User: Which surface of GL23466, from Sophophora, does this nanobody cover?

The target, possibly one domain of the protein: MSSTNLDYENISQRREKLPQDVCRLIMQGRQAKGLSQKDLASKICEKPQVIGDYEAGRGIPKDQVLAKIERIIGIKLRGKNRGMPLETMGKKK

The starting nanobody: QLQLVESGGGLVQAGGSMRLSCAASRNINLNWMGWHRQAPGKQRELVAKIVLGLIDYADSVKGRFTISRDNTKNTVYLQMNSLKVEDTAVYYCAAFDFASNTAYWGQGTQVTVSS

Backbone model:
Amino acid sequence: MSSTNLDYENISQRREKLPQDVCRLIMQGRQAKGLSQKDLASKICEKPQVIGDYEAGRGIPKDQVLAKIERIIGIKLRGKNRGMPLETMGKKK
Amino acid sequence: QLQLVESGGGLVQAGGSMRLSCAASRNINLNWMGWHRQAPGKQRELVAKIVLGLIDYADSVKGRFTISRDNTKNTVYLQMNSLKVEDTAVYYCAAFDFASNTAYWGQGTQVTVSS
């Protein structure tokens, strides 16, 4: 029972590491806002190591953390629209 | 403020090539930059984008168009090869400044592809 649960949990809980392009978006979006890793971590209520890990592609990302980062840096980090500004780019003619 | 000025448009025969340029009034190496186009009677669509290491294209132009950036000239390019009549549109350069959460648009340049 426990070994079967462990095997199932390991398989079903594994997720892809952040793609390198998302890691770059986080770092570049942070830099565009003039924020250090510590600054960004503070703004999303996480330890500074979390931002360093995300920018280096270490570990398995949490959607809740990515969503908070998106809100601060203003860049979509998930889905097929990643890299797009979070706000709608309206016409300014 | 960020000003964008497109150039390089004009008339070209199908199968030909053309390079569009978008000159920015200041450094753009940390900005989202992109090219959109609007054909007659259609909605404006994203054609290509670049944000430092991430480049992406609309499916309709993959393999034919290349976006690039020269940070020393604050300029973004769109190299368009194997042009088709359906590529005829006004092409707009766009930038998004993440520091200010502000979008900037150029005035547009006409590209006309004749058969």

Expert: It covers a helical face, from target Asp21 to Lys33, and neighbouring loops that present Ile75, Met84, Pro85 and Met89. CDR2 lies by the helix, while CDR1 and CDR3 reach both helix and loops. Numbering is sequential along each chain, not by an antibody scheme. Every structure and effect on binding described here is computed, not measured.

User: What does Trp32→Leu in the binder's CDR1 do?

Expert: The variant is predicted to bind worse. Trp32 hydrogen-bonds to the backbone of target Gly83 and rests against Met84, Pro85 and Met89. A leucine side chain cannot make that bond, which may matter here, but the variant has no reliable pose to check.

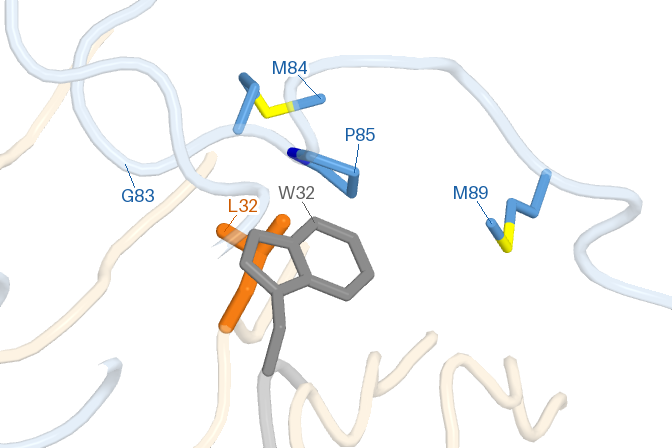
Trp32→Leu, with the old side chain gray, the new one orange, and target Gly83, Met84, Pro85 and Met89 blue. Here and below, any dashes link polar atoms that lie close in one sampled model; the text goes by what most predictions agree on, which may be fewer bonds.

User: What about Leu30→Trp in CDR1 with Gly53→Pro in CDR2?

Expert: Computed binding goes down. Leu30 touches target Ala32, while Gly53 has no lasting contact. Added bulk or a stiffened loop could be responsible, but the variant's placement is uncertain.

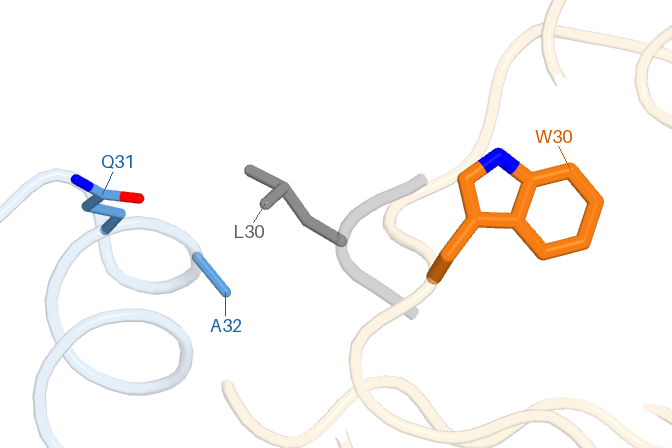
Leu30→Trp, laid onto the earlier pose, beside target Gln31 and Ala32.

User: And Phe96→Met with Phe98→Trp in CDR3?

Expert: This ranks lower. Phe96 lies against target Pro85 and Met89; Phe98 covers Gly74, Ile75 and Pro85, and its backbone hydrogen-bonds to Lys33. The replacements may fit these loops less well, though no dependable structure shows how.

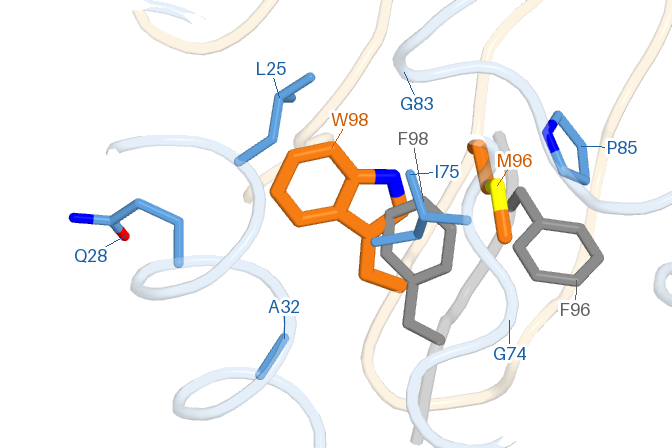
Phe96→Met and Phe98→Trp near target Gly74, Ile75 and Pro85.

User: Suppose Trp32→Leu is paired with Phe96→Met?

Expert: The pair comes out behind in the prediction. Both original rings touch target Pro85 and Met89, so losing them plausibly thins the packing there. The new contacts cannot be assigned.

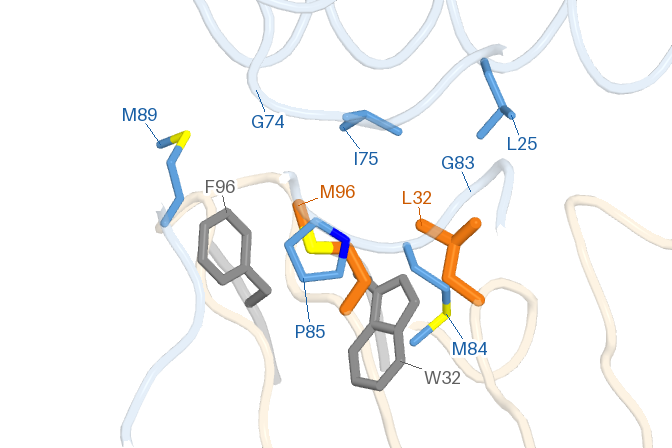
Trp32→Leu and Phe96→Met near target Met84, Pro85 and Met89.

User: How do Gly53→Leu in CDR2 and Ala94→Leu in CDR3 fare?

Expert: They rank lower. Gly53 makes no steady contact, Ala94 only grazes target Met89, and the variant has no trustworthy pose, so contacts do not explain this result.

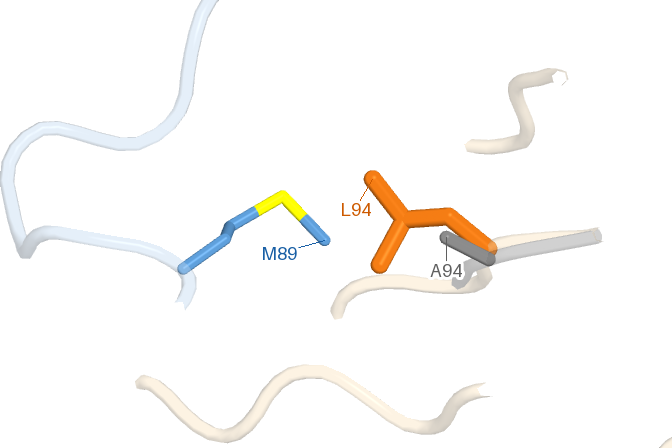
Ala94→Leu, laid onto the earlier pose, near target Met89.

User: What of Asn101→Asp with Ala103→Leu in CDR3?

Expert: Computed binding goes down. Asn101 hydrogen-bonds to target Lys33 and touches Glu87, while Ala103 sits on Met89. Glu87 might repel aspartate, or leucine might crowd Met89, but the new geometry is unresolved.

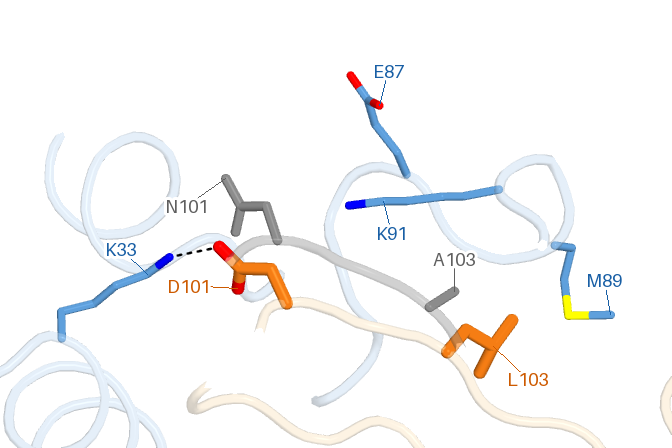
Asn101→Asp and Ala103→Leu with target Lys33, Glu87, Met89 and Lys91.

User: And Asn101→Ser with Ala103→His?

Expert: This is predicted to bind worse, so the start remains the running best. Serine may fall short of target Lys33, and histidine may be too bulky beside Met89. Without a reliable pose, both are inferences.

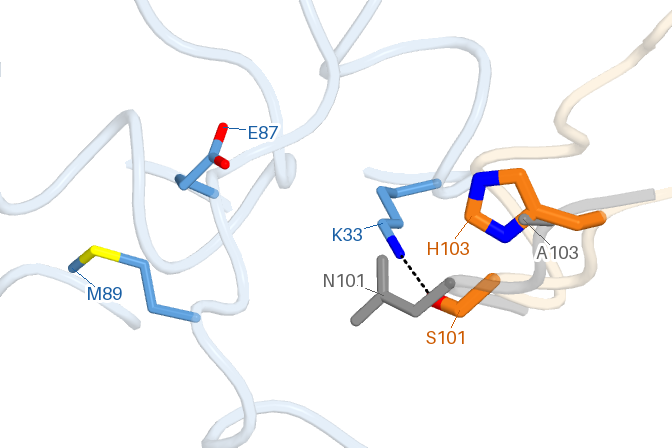
Asn101→Ser and Ala103→His with target Lys33, Glu87 and Met89.

User: What happens with Leu30→Val?

Expert: It ranks higher and becomes the running best. The shorter side chain gives up target Ala32, while binder Val51 gains contact with target Gly83, and binder Leu54 with target Arg82. The benefit may be indirect, with CDR2 settling against the target loop.

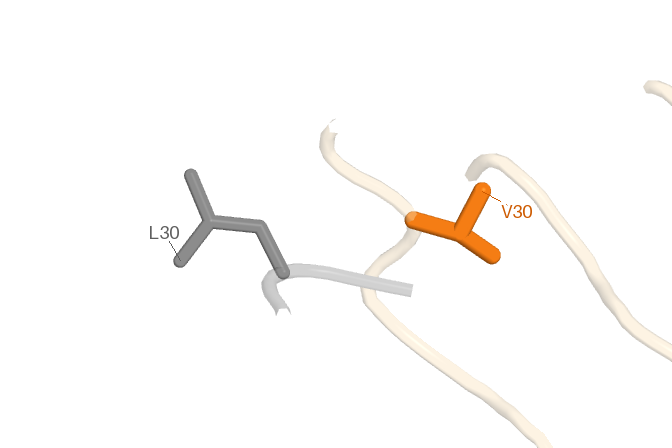
Leu30→Val, with the old binder laid onto the new pose and no target residue close enough to draw.

User: On that design, what do Trp32→Leu and Leu52→Phe do?

Expert: Computed binding goes up sharply, and both changes join the running best. In CDR2, Leu52 touches target Leu25 and Gln28; Phe52 spreads over Gln28, Gly29, Ala32 and Ile75, and its backbone hydrogen-bonds to Arg24. Target Gly29 has no side chain, which probably leaves room for a flat ring. Binder Leu54 trades target Arg82 for Arg24 and Leu25.

Leu32 keeps target Met84 and Pro85 but loses Met89 and the Gly83 bond. Since Trp32→Leu alone ranks lower on the starting design, Phe52 is a tempting explanation, but no variant isolates it and the changes may cooperate.

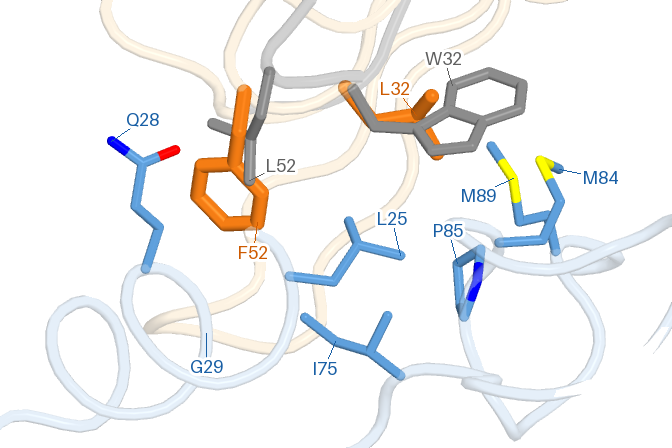
Leu52→Phe and Trp32→Leu with target Gln28, Gly29, Ile75, Met84 and Pro85.

User: How about Val51→Tyr in CDR2 with Ala99→Pro in CDR3?

Expert: The variant ranks far lower. Tyr51 keeps valine's contacts with target Leu25 and Gly83 and adds a hydrogen bond to Arg82, while position 99 only brushes the helix either way. However, binder Leu54 loses target Arg24 and Leu25, and binder Leu32 loses Pro85. The lost packing may outweigh the new bond.

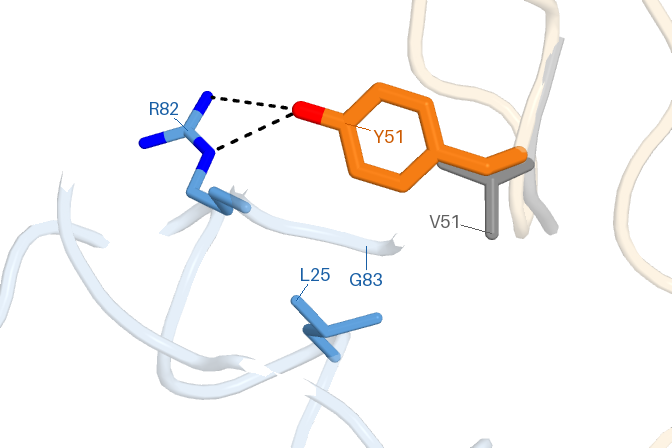
Val51→Tyr with target Leu25, Arg82 and Gly83.

User: And Phe52→Ser with Phe96→Tyr?

Expert: This comes out far behind in the prediction. Ser52 touches target Arg24 and hydrogen-bonds to Gln28, but leaves Gly29, Ala32 and Ile75. The binder shifts, and Tyr96 exchanges Met89 for Ile75 and a bond to the Gly74 backbone. Losing the ring at 52 is a plausible cause, though the two effects are not separated.

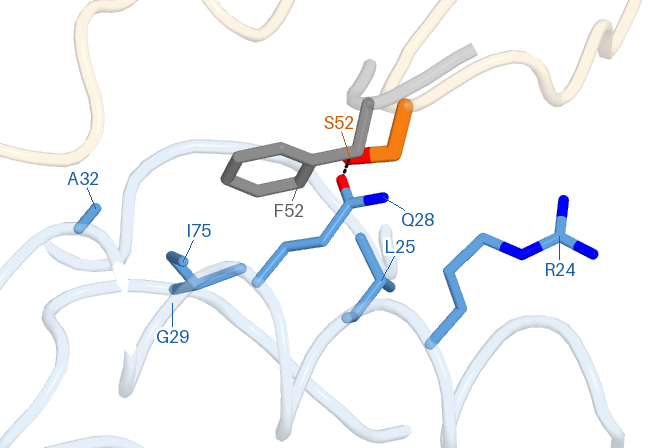
Phe52→Ser with target Arg24, Gln28, Gly29, Ala32 and Ile75.

User: What does Lys49→Glu in CDR2 do?

Expert: It is predicted to bind far worse. Lys49 donates a hydrogen bond to the backbone of target Arg82 and lies along Gly83 and Met84. Glutamate is shorter, negative and unable to donate that bond, a likely explanation, although no clear pose emerges.

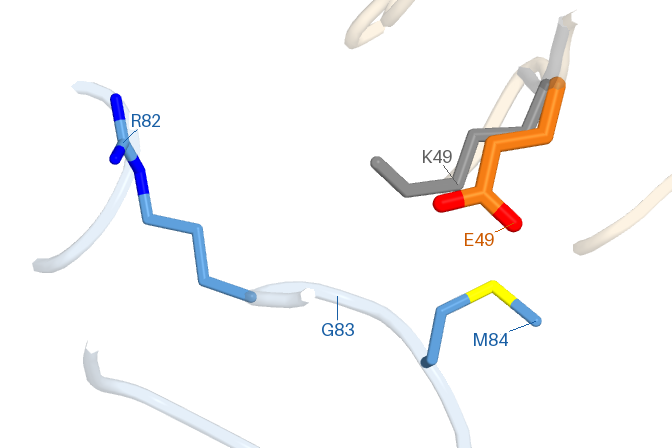
Lys49→Glu, laid onto the earlier pose, by target Arg82, Gly83 and Met84.

User: What about Ala103→Ile?

Expert: Computed binding drops steeply. Alanine's methyl group already meets target Met89, and the variant cannot be placed with confidence. All three variants with larger residues here rank lower, suggesting limited room.

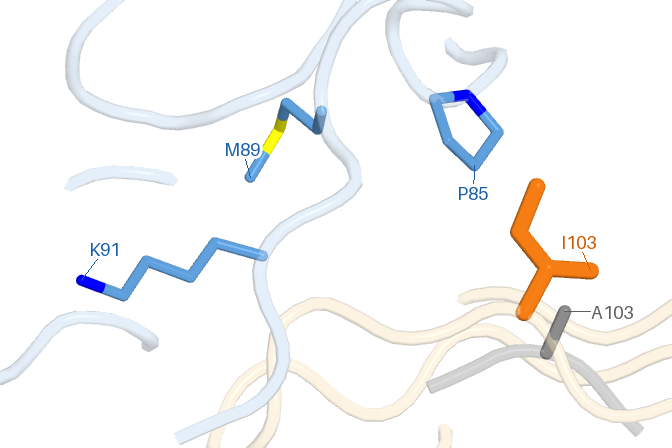
Ala103→Ile with target Pro85, Met89 and Lys91.

User: And Phe52→Tyr?

Expert: It ranks far lower. Of phenylalanine's contacts, tyrosine retains only target Gln28, and binder Asn101 loses its bond to Lys33. The added hydroxyl probably does not fit the snug, largely nonpolar spot by Gly29, Ala32 and Ile75.

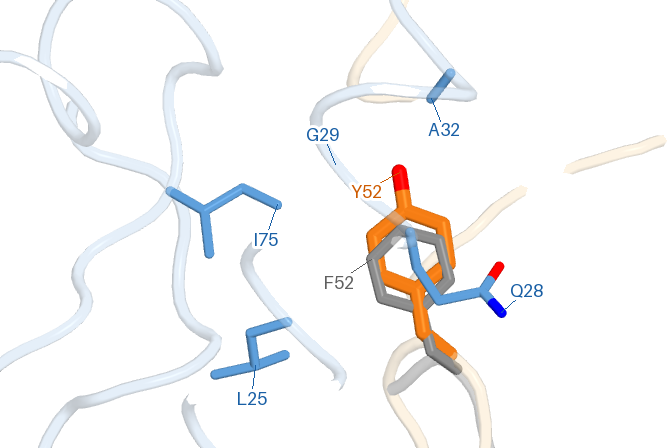
Phe52→Tyr with target Leu25, Gln28, Gly29, Ala32 and Ile75.

User: How does Phe96→Tyr fare with Asp97→Ser in CDR3?

Expert: The pair comes out ahead in the prediction, giving a new running best. Tyr96 rests on target Pro85 and Met89 as phenylalanine does, and neither residue at 97 holds a steady contact. Binder Phe98 regains target Gly74, hinting at a subtle loop adjustment, but the contacts do not reveal which change helps.

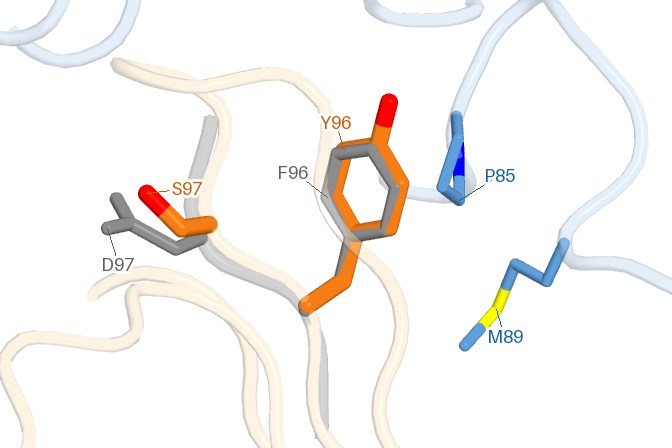
Phe96→Tyr and Asp97→Ser with target Pro85 and Met89.

User: What about Ala95→Leu with Phe98→Gln in the same loop?

Expert: This is predicted to bind far worse. Gln98 keeps the backbone bond to target Lys33 and touches Ala32, but abandons Gly74, Ile75, Met84 and Pro85. Position 95 loses its faint touch on Met89. The binder moves, taking its Leu32 off the target loop and bringing its Lys62 near the like-charged target Lys80. Replacing a ring with a polar amide may unseat it, though Leu95 could contribute.

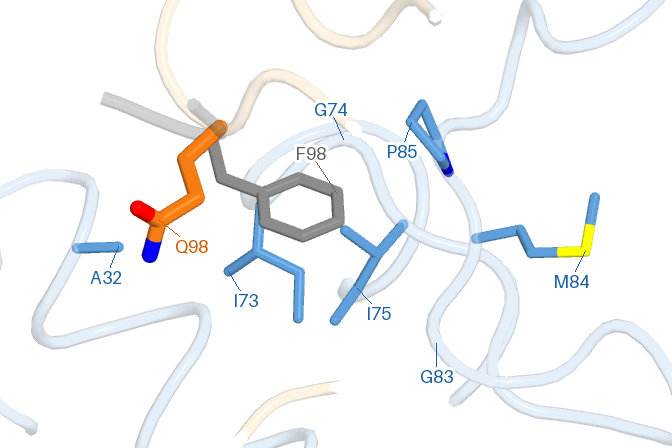
Phe98→Gln with target Ala32, Gly74, Ile75, Met84 and Pro85.

User: Which design is best overall, and what does this target want?

Expert: The best carries Leu30→Val, Trp32→Leu, Leu52→Phe, Phe96→Tyr and Asp97→Ser. It is predicted to bind far better than the start, with a confidently modelled interface.

Its sequence: QLQLVESGGGLVQAGGSMRLSCAASRNINVNLMGWHRQAPGKQRELVAKIVFGLIDYADSVKGRFTISRDNTKNTVYLQMNSLKVEDTAVYYCAAYSFASNTAYWGQGTQVTVSS

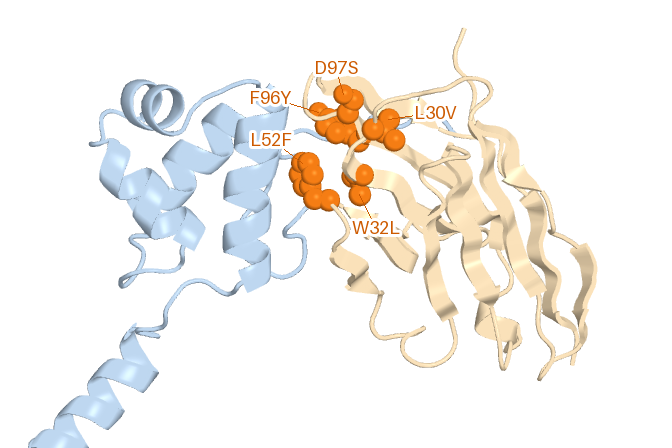
The whole complex, with the target pale blue, the binder pale orange and the changed side chains as orange spheres.

The predictions favor two phenylalanines on the binder: Phe52 against the target helix around Gly29, and Phe98 across Gly74, Ile75, Met84 and Pro85. They also favor an aromatic ring at 96 over target Pro85 and Met89, best as tyrosine alongside Ser97. Aliphatic Val51 and Leu54 cover target Leu25, while Lys49, Asn101 and framework Trp105 supply hydrogen bonds to the Arg82 backbone, Lys33 and the Met89 backbone respectively. Valine is preferred at binder position 30, and Leu32 comes out ahead only in designs that also carry Val30 and Phe52.

The predictions disfavor a hydroxyl at 52, a negative charge at 49 and bulk at 103. Paired changes also caution, less firmly, against enlarging Val51 or replacing Phe98, and against gaining a hydrogen bond at the cost of nonpolar packing.